# Shaping a minibinder's interface with L-2-amino-thiazoline-4-carboxylic acid hydrolase

The target is L-2-amino-thiazoline-4-carboxylic acid hydrolase from Bacillota.

Target sequence: MSKINNIAKNVNDDKIQALRDAFGHRAMWLYYLLDEVKKTGCENWKDIGYKATFRCGCFHGEHFKTLINGTTLKDFETEFAEPNGNGRKIFEMEEILKTDNEYYLDFHYCPLVEAWQKLGCTDEEIEVLCDIAMNGDRGIASVFNDFEFTLGKTIAQGHNCCEIRFNKKK

Starting binder sequence: SQEDENVADLIMYLLEQLQASQEIMFSDDAGEIKALRALFNEFENMFRETLAGVKMQDMKSRFQNALNKMLAYRDEVLAQK

Co-folded model of the target and the binder:
């Protein structure tokens, strides 16, 4: 029996459900691509995954830099939490702290985990896939001066939420 | 290794193309079925074109398997609707 609890509280908005499905399909592709790498006998398949998602994050971070007015984490929030205007609803985000130097969110639902569960991935596989996928946020942070991303507890680990933590040194 | 770096770049490229296809879906007020159809059609075409250009033959063959699995999923989902 799975230890993962990943149930959305609000499923009444068809557009949000379609967006969740789109994130889920991206998660399915990540799994299938990495599973094929693993099947070649490649022992470094996890490292390949981390590199790929980090590079995705760097690409997105550079794009965010072109859109953001300013250099603070409050400024960063405009693109990270609202990349398509619906991110807060998709992940059921809770804002924990927002200052110039700290941007902390708790995500209470993850459509990526939902997709991996539908594929029949084990809890252990989902934890690894989640860690690989979230390395994208490290990539995003890495292109800003002095931003750092830290992932705390996660839904994939069986916790109630994903602890998303961005910090900036003054 | 350079081979590992090339595989990571290929995966990164495919995932970025998927995200670009998602923008098409999100610009429409259509319901769930149209959004899913647009996602599958756009990404499938892009994926096939990307694989046609891949020179790493082992990865080309492996990633065709990933595409085939997603095509089976697409057919299952669309048959229910």
């Amino acid at each position: 029996m799975s230890k993962i609890n990943n149930i959305a509280k609000n499923v009444n908005d068809d557009k949000i459900q379609a967006l969740r499905d789109a994130f889920g399909h991206r998660a399915m592709w990540l799994y299938y691509l990495l599973d094929e790498v693993k099947k070649t006998g490649c022992e470094n398949w996890k490292d390949i995954g981390y590199k790929a998602t980090f590079r995705c994050g760097c690409f997105h971070g550079e794009h965010f830099k072109t859109l953001i007015n300013g250099t603070t984490l409050k400024d960063f929030e405009t693109e990270f939490a609202e990349p398509n205007g619906n991110g807060r609803k998709i992940f059921e985000m809770e804002e924990i702290l927002k200052t110039d130097n700290e941007y902390y969110l708790d995500f209470h639902y993850c459509p990526l985990v939902e997709a991996w569960q539908k594929l029949g991935c084990t809890d252990e596989e989902i934890e690894v896939l989640c860690d690989i996928a979230m390395n994208g946020d490290r990539g995003i942070a890495s292109v800003f001066n002095d931003f750092e991303f830290t992932l705390g507890k996660t839904i994939a680990q069986g916790h109630n939420c994903c602890e998303i933590r961005f910090n900036k040194k003054k | 290794s350079q081979e590992d770096e090339n595989v990571a770049d290929l995966i990164m490229y495919l995932l970025e193309q998927l995200q670009a296809s998602q923008e098409i879906m999100f610009s429409d007020d259509a319901g769930e079925i149209k959004a899913l159809r647009a996602l599958f059609n756009e990404f499938e075409n892009m994926f096939r074109e990307t694989l046609a250009g891949v020179k790493m033959q082992d990865m080309k063959s492996r990633f065709q398997n990933a595409l085939n699995k997603m095509l089976a999923y697409r057919d299952e989902v669309l048959a229910q609707k």

Every structure and every effect on binding described here is predicted by computation rather than measured.

## Helix 3 and the facing side of helix 1

The first mutant carries N68D in binder helix 3. Relative to the reference (the best design so far, here the starting binder), it is predicted to bind worse. Neither asparagine nor aspartate keeps a lasting contact with the target. The pose nevertheless moves, separating binder F26 from target A22 and binder L39 from target H25. The contacts do not explain why the added negative charge has this effect, and N68 stays.

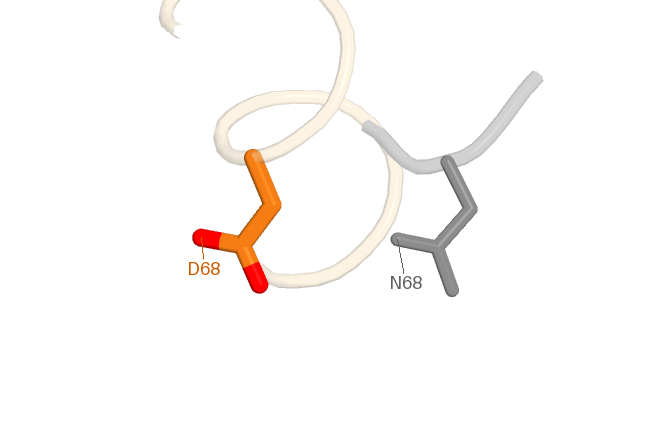
N68D with the old binder laid onto the new pose, the old side chain gray and the new one orange; target residues, blue in close-ups, are too distant to be drawn here. These views use one predicted model apiece and draw its polar contacts as dashes; the description keeps to bonds found in a majority of the models.

What happens to predicted binding with E5R and R62L is that it goes down sharply. In the reference, binder E5 on helix 1 forms salt bridges with target K51 and R55, while binder R62 on helix 3 pairs with target E36 and rests against T40. The mutant cannot be placed reliably on the target. Arginine at position 5 would face positive charges and leucine at 62 cannot form a salt bridge, so either could contribute. Both are dropped.

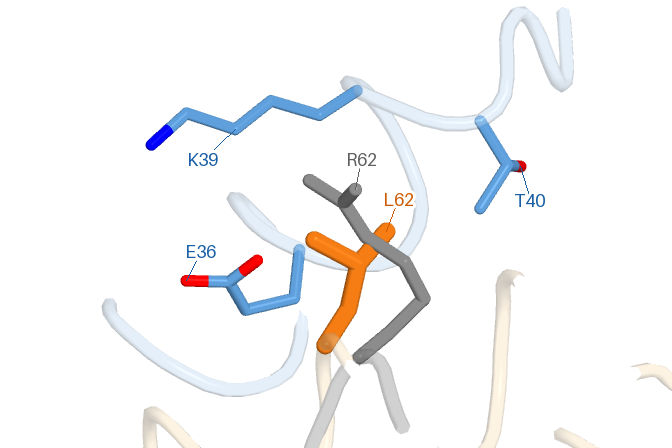
R62L beside target E36, K39 and T40.

L15M, in the middle of helix 1, seems to enhance predicted affinity. The leucine touches target L30 and C56, whereas the methionine keeps L30 and trades C56 for R26 and W29. Its longer, unbranched side chain plausibly bends toward the tryptophan ring and the arginine while remaining hydrophobic. Elsewhere, binder E32 is no longer close to the like charge of target D21. This mutant becomes the reference.

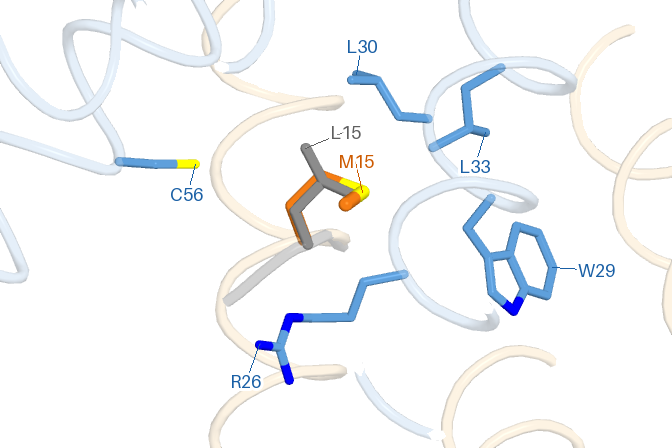
L15M among target R26, W29, L30, L33 and C56.

## Around the target's W29, V37 and I48

Modelled engagement of the target by the mutant with E44R and F63E wanes steeply. Binder E44, on helix 2, has no regular partner on the target, but F63 on helix 3 lies against target L33, E36 and V37. No dependable complex emerges for the mutant. A glutamate placed among hydrophobic side chains and next to another glutamate is a likely cause, though the mutations are not tested apart. The reference is unchanged.

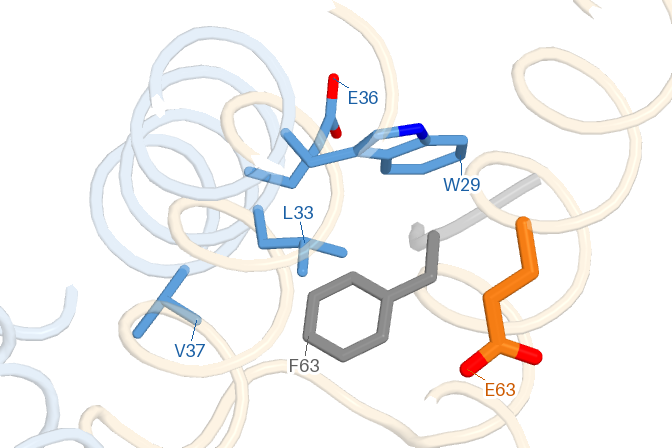
F63E laid onto the earlier design's pose, with target W29, L33, E36 and V37.

With D4K and A8E, both early in helix 1, the computed complex seems much more loosely bound. In the reference, binder D4 hydrogen-bonds to target N44 and touches I48, and the small A8 just grazes target I48, K51, A52 and R55. The mutant's position on the target is uncertain. Lysine may forfeit the hydrogen bond, and glutamate may be too large for the alanine's space despite the positive charges nearby. Neither is kept.

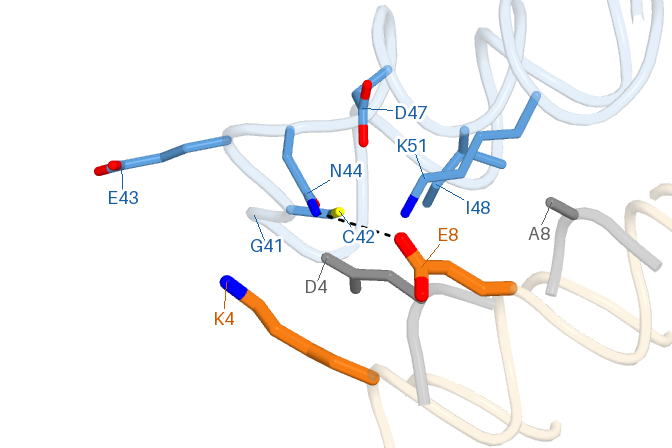
A8E and D4K, with target residues including N44, D47, I48 and K51.

The mutant combining Q22M, E32R and M70R binds the target far worse, according to the prediction. Binder Q22 on helix 1 had hydrogen-bonded to target R26 and the backbone of A22, a role methionine cannot fill. Binder E32 on helix 2 sits by target D14 and A18, and binder M70 on helix 3 nestles among target H25, M28, W29 and Y32. Putting a charge in that largely nonpolar patch could also be costly. Without a trustworthy pose or single mutants, the cause stays open, and all are set aside.

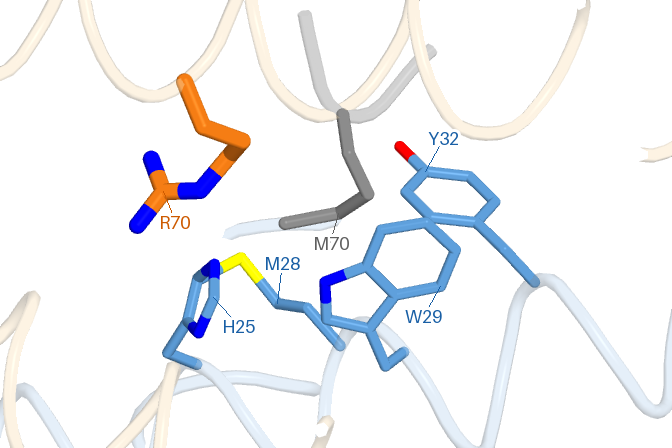
M70R laid onto the earlier design's pose, with target H25, M28, W29 and Y32.

Relative to the reference, L18P is expected to bind far worse. The leucine, within helix 1, fits against target H25, R26 and W29, and the mutant yields no convincing bound arrangement. Proline lacks the backbone amide hydrogen that a helix needs, so it probably distorts helix 1 as well as removing the leucine's hydrophobic surface. L18 remains.

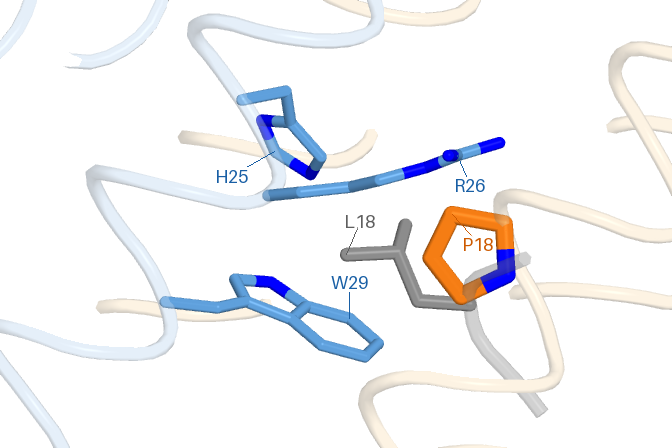
L18P next to target H25, R26 and W29.

What happens to computed binding with K34E, M59L and A79E is that it goes up substantially. Binder positions 34, on helix 2, and 79, on helix 3, make no sustained contact before or after. At position 59, early in helix 3, leucine meets target V37 and T40 just as methionine does in the reference.

The visible changes lie elsewhere: binder F43 reaches target F59, and binder A66 and K69 reach target W29, while some helix 1 contacts lapse. Leucine might seat helix 3 differently, or the more negative surface might help, but no single mutation can take the credit. All three enter the new reference.

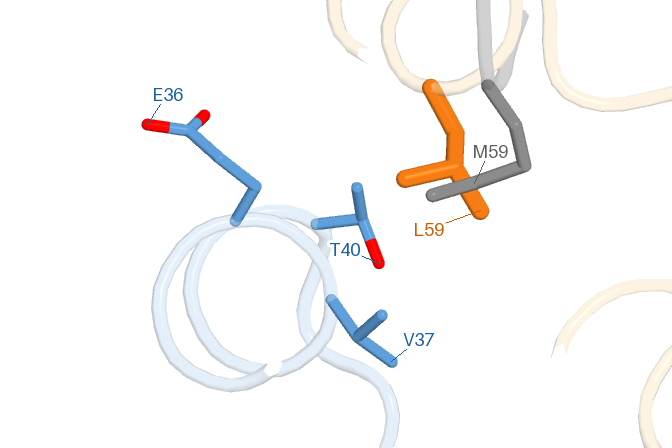
M59L beside target E36, V37 and T40.

## The polar and hydrophobic contacts of helix 1

Together, E5W and F26W seem to diminish predicted affinity greatly. They lie at opposite ends of helix 1, where binder E5 pairs with target K51 and R55 and binder F26 leans on target A18 and L19. The mutant has no well-defined placement. A bulky tryptophan may be hard to accommodate at either site, and the reference stands.

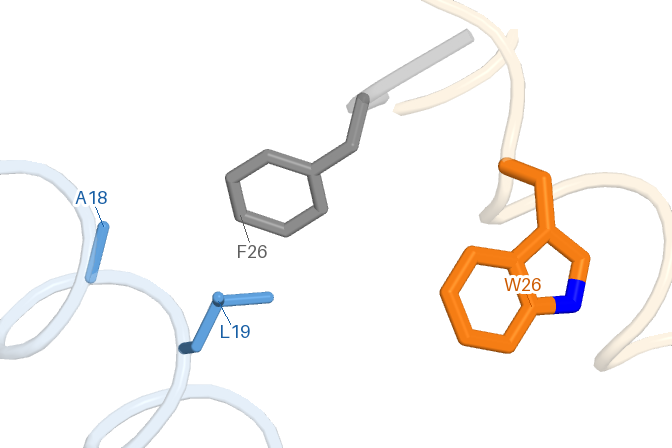
F26W laid onto the earlier design's pose, with target A18 and L19.

Predicted engagement of the target by the mutant with E16D and Q22G falls off markedly. On helix 1, binder E16 lies along target C56, F59 and H60. The shorter aspartate keeps the hydrogen bond to H60 but packs only against F59. Glycine at 22 gives up the glutamine's hydrogen bonds to target H25, R26 and the A22 backbone, and glycine also tends to destabilize helices. Lost reach at either position could explain the result, and neither mutation is retained.

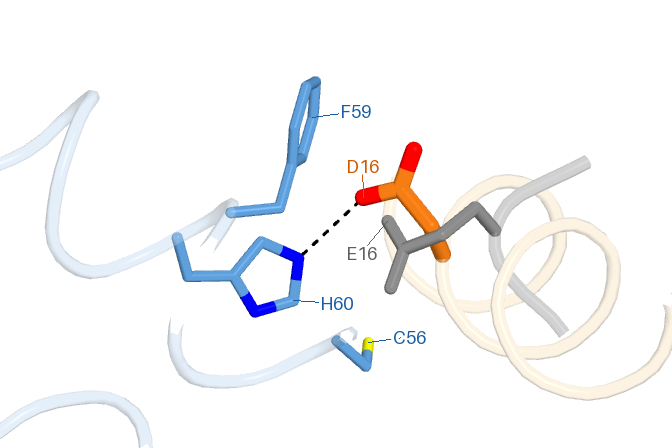
E16D facing target C56, F59 and H60.

With Q19E, the modelled complex seems more loosely bound. The glutamine on helix 1 rests on target R26 and hydrogen-bonds to H60, and glutamate keeps that bond while forming a salt bridge with R26. However, binder Q22 loses its hydrogen bonds to target R26 and the A22 backbone. The new charge pair may not repay that disruption and the cost of stripping water from a carboxylate. Q19 stays.

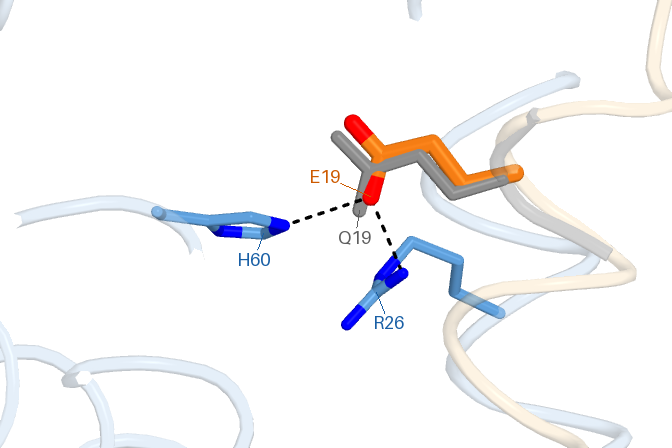
Q19E with target R26 and H60.

The mutant carrying M12W, M15L and A66L is predicted to bind the target much worse. On helix 1, tryptophan at 12 keeps the methionine's contacts with target R55, C56 and F59 and adds A52, while leucine at 15 exchanges target R26 for L33. On helix 3, leucine at 66 touches target W29, as alanine does. Binder V7 and A8 lose their hold around target I48, K51 and A52, although new salt bridges appear farther away. Added bulk may lever the start of helix 1 outward, and the earlier gain from M15 is also at stake. The set is discarded.

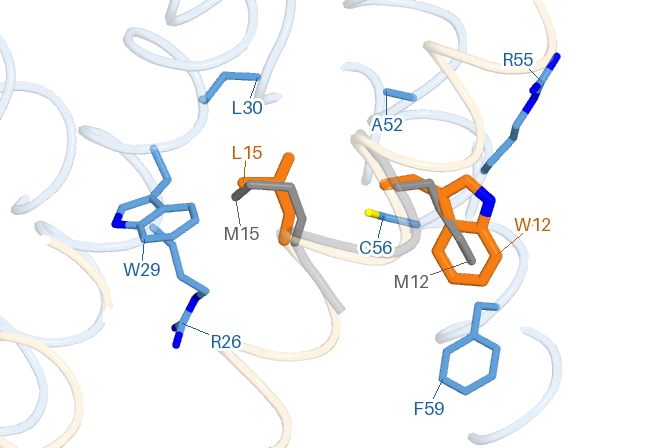
M15L and M12W, with target R26, W29, L30, A52, R55, C56 and F59.

Relative to the reference, E5D is computed to bind far worse. Aspartate preserves the salt bridges to target K51 and R55 and the backbone hydrogen bond to R55, losing only the close packing against K51. Farther off, binder F43 leaves target F59, and binder A66 and K69 leave target W29, contacts that arrived with the last improvement. The local change does not account for so large a drop, and the distant losses may matter more. E5 is retained.

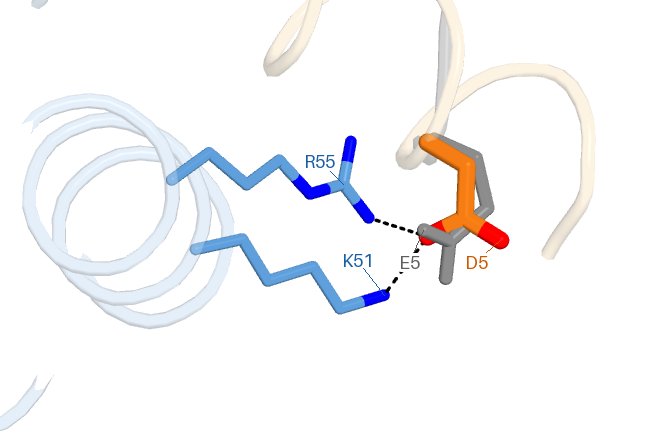
E5D beside target K51 and R55.

## The flanking helices and the ends of helix 1

What happens to predicted binding with L39Q and F63I is that it goes up. On helix 2, glutamine at 39 touches target F59, as the leucine does. On helix 3, binder F63 contacts target L33 and V37, but the smaller isoleucine has no lasting partner. Binder A66 moves from target W29 to Y32, and binder F26 regains target A22. Removing the ring may let the helices settle differently, or glutamine may suit its site better; the contacts do not decide. Both mutations join the reference.

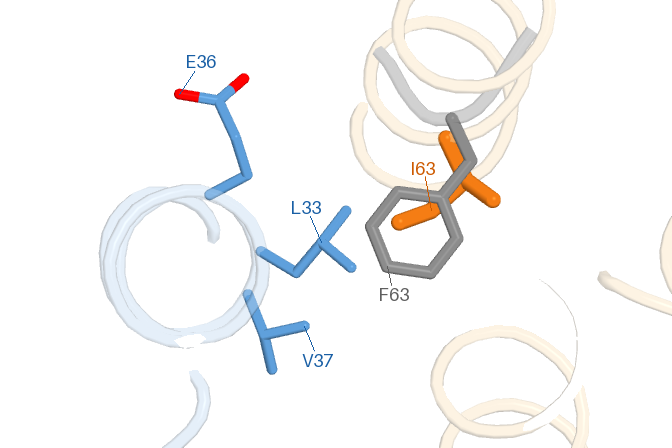
F63I with target L33, E36 and V37.

V7M with Y73N seems to diminish modelled affinity severely. Methionine at 7, on helix 1, keeps the valine's contact with target I48 and extends to V37. On helix 3, asparagine at 73 fails to reach target H25, where the tyrosine rests, and binder A66 parts from target Y32. Either losing the aromatic contact or crowding near position 7 could be responsible. Neither mutation is carried forward.

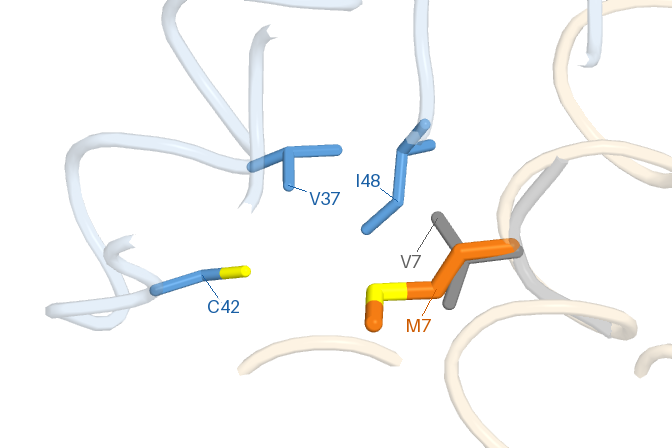
V7M near target V37, C42 and I48.

Computed engagement of the target by the mutant with F26Y and N65V persists essentially unchanged. At the end of helix 1, phenylalanine covers target A18, L19 and A22, whereas tyrosine only brushes A18 and A22. Binder position 65, on helix 3, skims target Y32 with either side chain. These sites appear to tolerate some variation, but with no gain the reference stays.

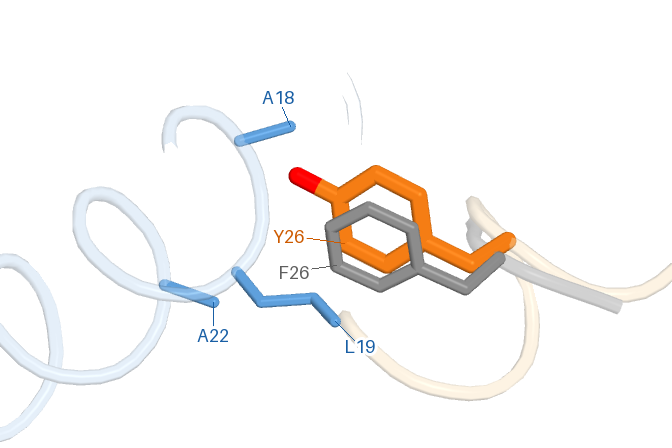
F26Y beside target A18, L19 and A22.

With E5D, L59M and K69E, the predicted complex seems about as tightly bound. Aspartate again keeps the salt bridges to target K51 and R55. On helix 3, methionine at 59 touches target V37 as well as T40, and glutamate at 69 stays on target W29 while adding packing and a hydrogen bond with Y32. Since E5D alone fares badly in an earlier reference, these additions may offset it, or its cost may depend on the surrounding sequence. The mutant is not adopted.

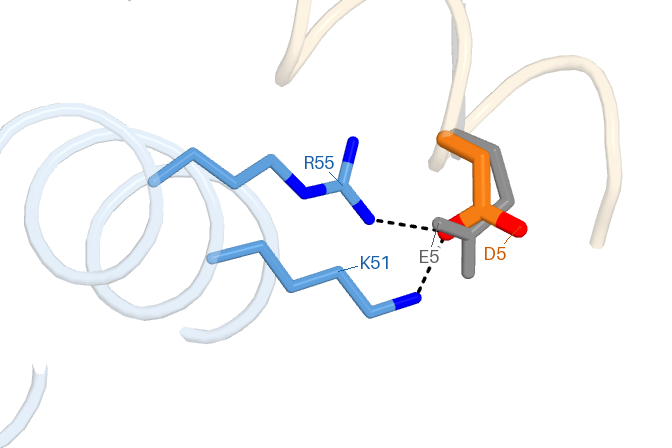
E5D with target K51 and R55.

The E5V mutant binds the target about equally, by prediction. Valine gives up the salt bridges to target K51 and R55 and makes only glancing contact with K51. Meanwhile binder A8 gains target I48, and binder L59 gains target V37. The salt bridges at position 5 therefore look dispensable in this design, which suggests that the earlier poor results there involve more than lost charge pairing. The reference keeps E5.

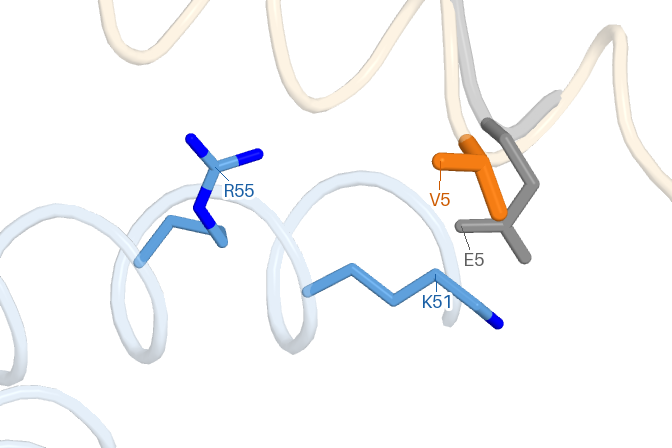
E5V facing target K51 and R55.

## The whole interface

The best design carries L15M, K34E, L39Q, M59L, F63I and A79E, and it is predicted to bind far better than the starting binder.

Final binder sequence: SQEDENVADLIMYLMEQLQASQEIMFSDDAGEIEALRAQFNEFENMFRETLAGVKMQDLKSRIQNALNKMLAYRDEVLEQK

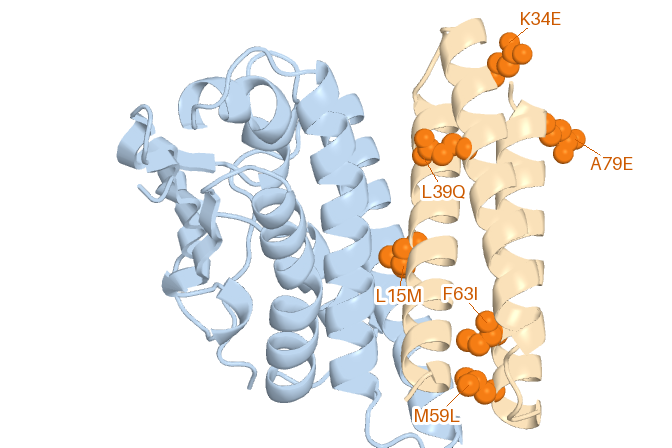
The final complex, with the target pale blue, the binder pale orange and the side chains that differ from the start shown as orange spheres.

The predictions favor a binder whose helix 1 carries most of the interface. Its hydrophobic I11, M12, L14, M15 and L18 cover the target surface around W29, L30, L33, A52, C56 and F59. Methionine at 15 is the only gain traced to a single mutation. Beside this stripe, the favored designs keep glutamate at 16 and neutral glutamines at 19 and 22, which between them hydrogen-bond to target H60, R26 and the A22 backbone. They also keep aspartate at 4 and a small side chain at 8, though these are tested only together. Position 5 accepts glutamate or valine, while aspartate is risky.

On helix 3, the predictions favor leucine at 59 near target T40 and isoleucine at 63, each as part of a group of mutations. The best design also retains arginine at 62 opposite target E36, methionine at 70 on target W29 and tyrosine at 73 on target H25.

The clearest changes to avoid are proline at binder position 18 and glutamate at 19. Combined mutants also caution against charges at 8, 63 or 70, tryptophan at 5, 12 or 26, positive residues at 4 or 5, and shorter side chains at 16 or 22. A new salt bridge does not by itself improve predicted binding to this target, so each mutation is best judged by what happens across the whole interface.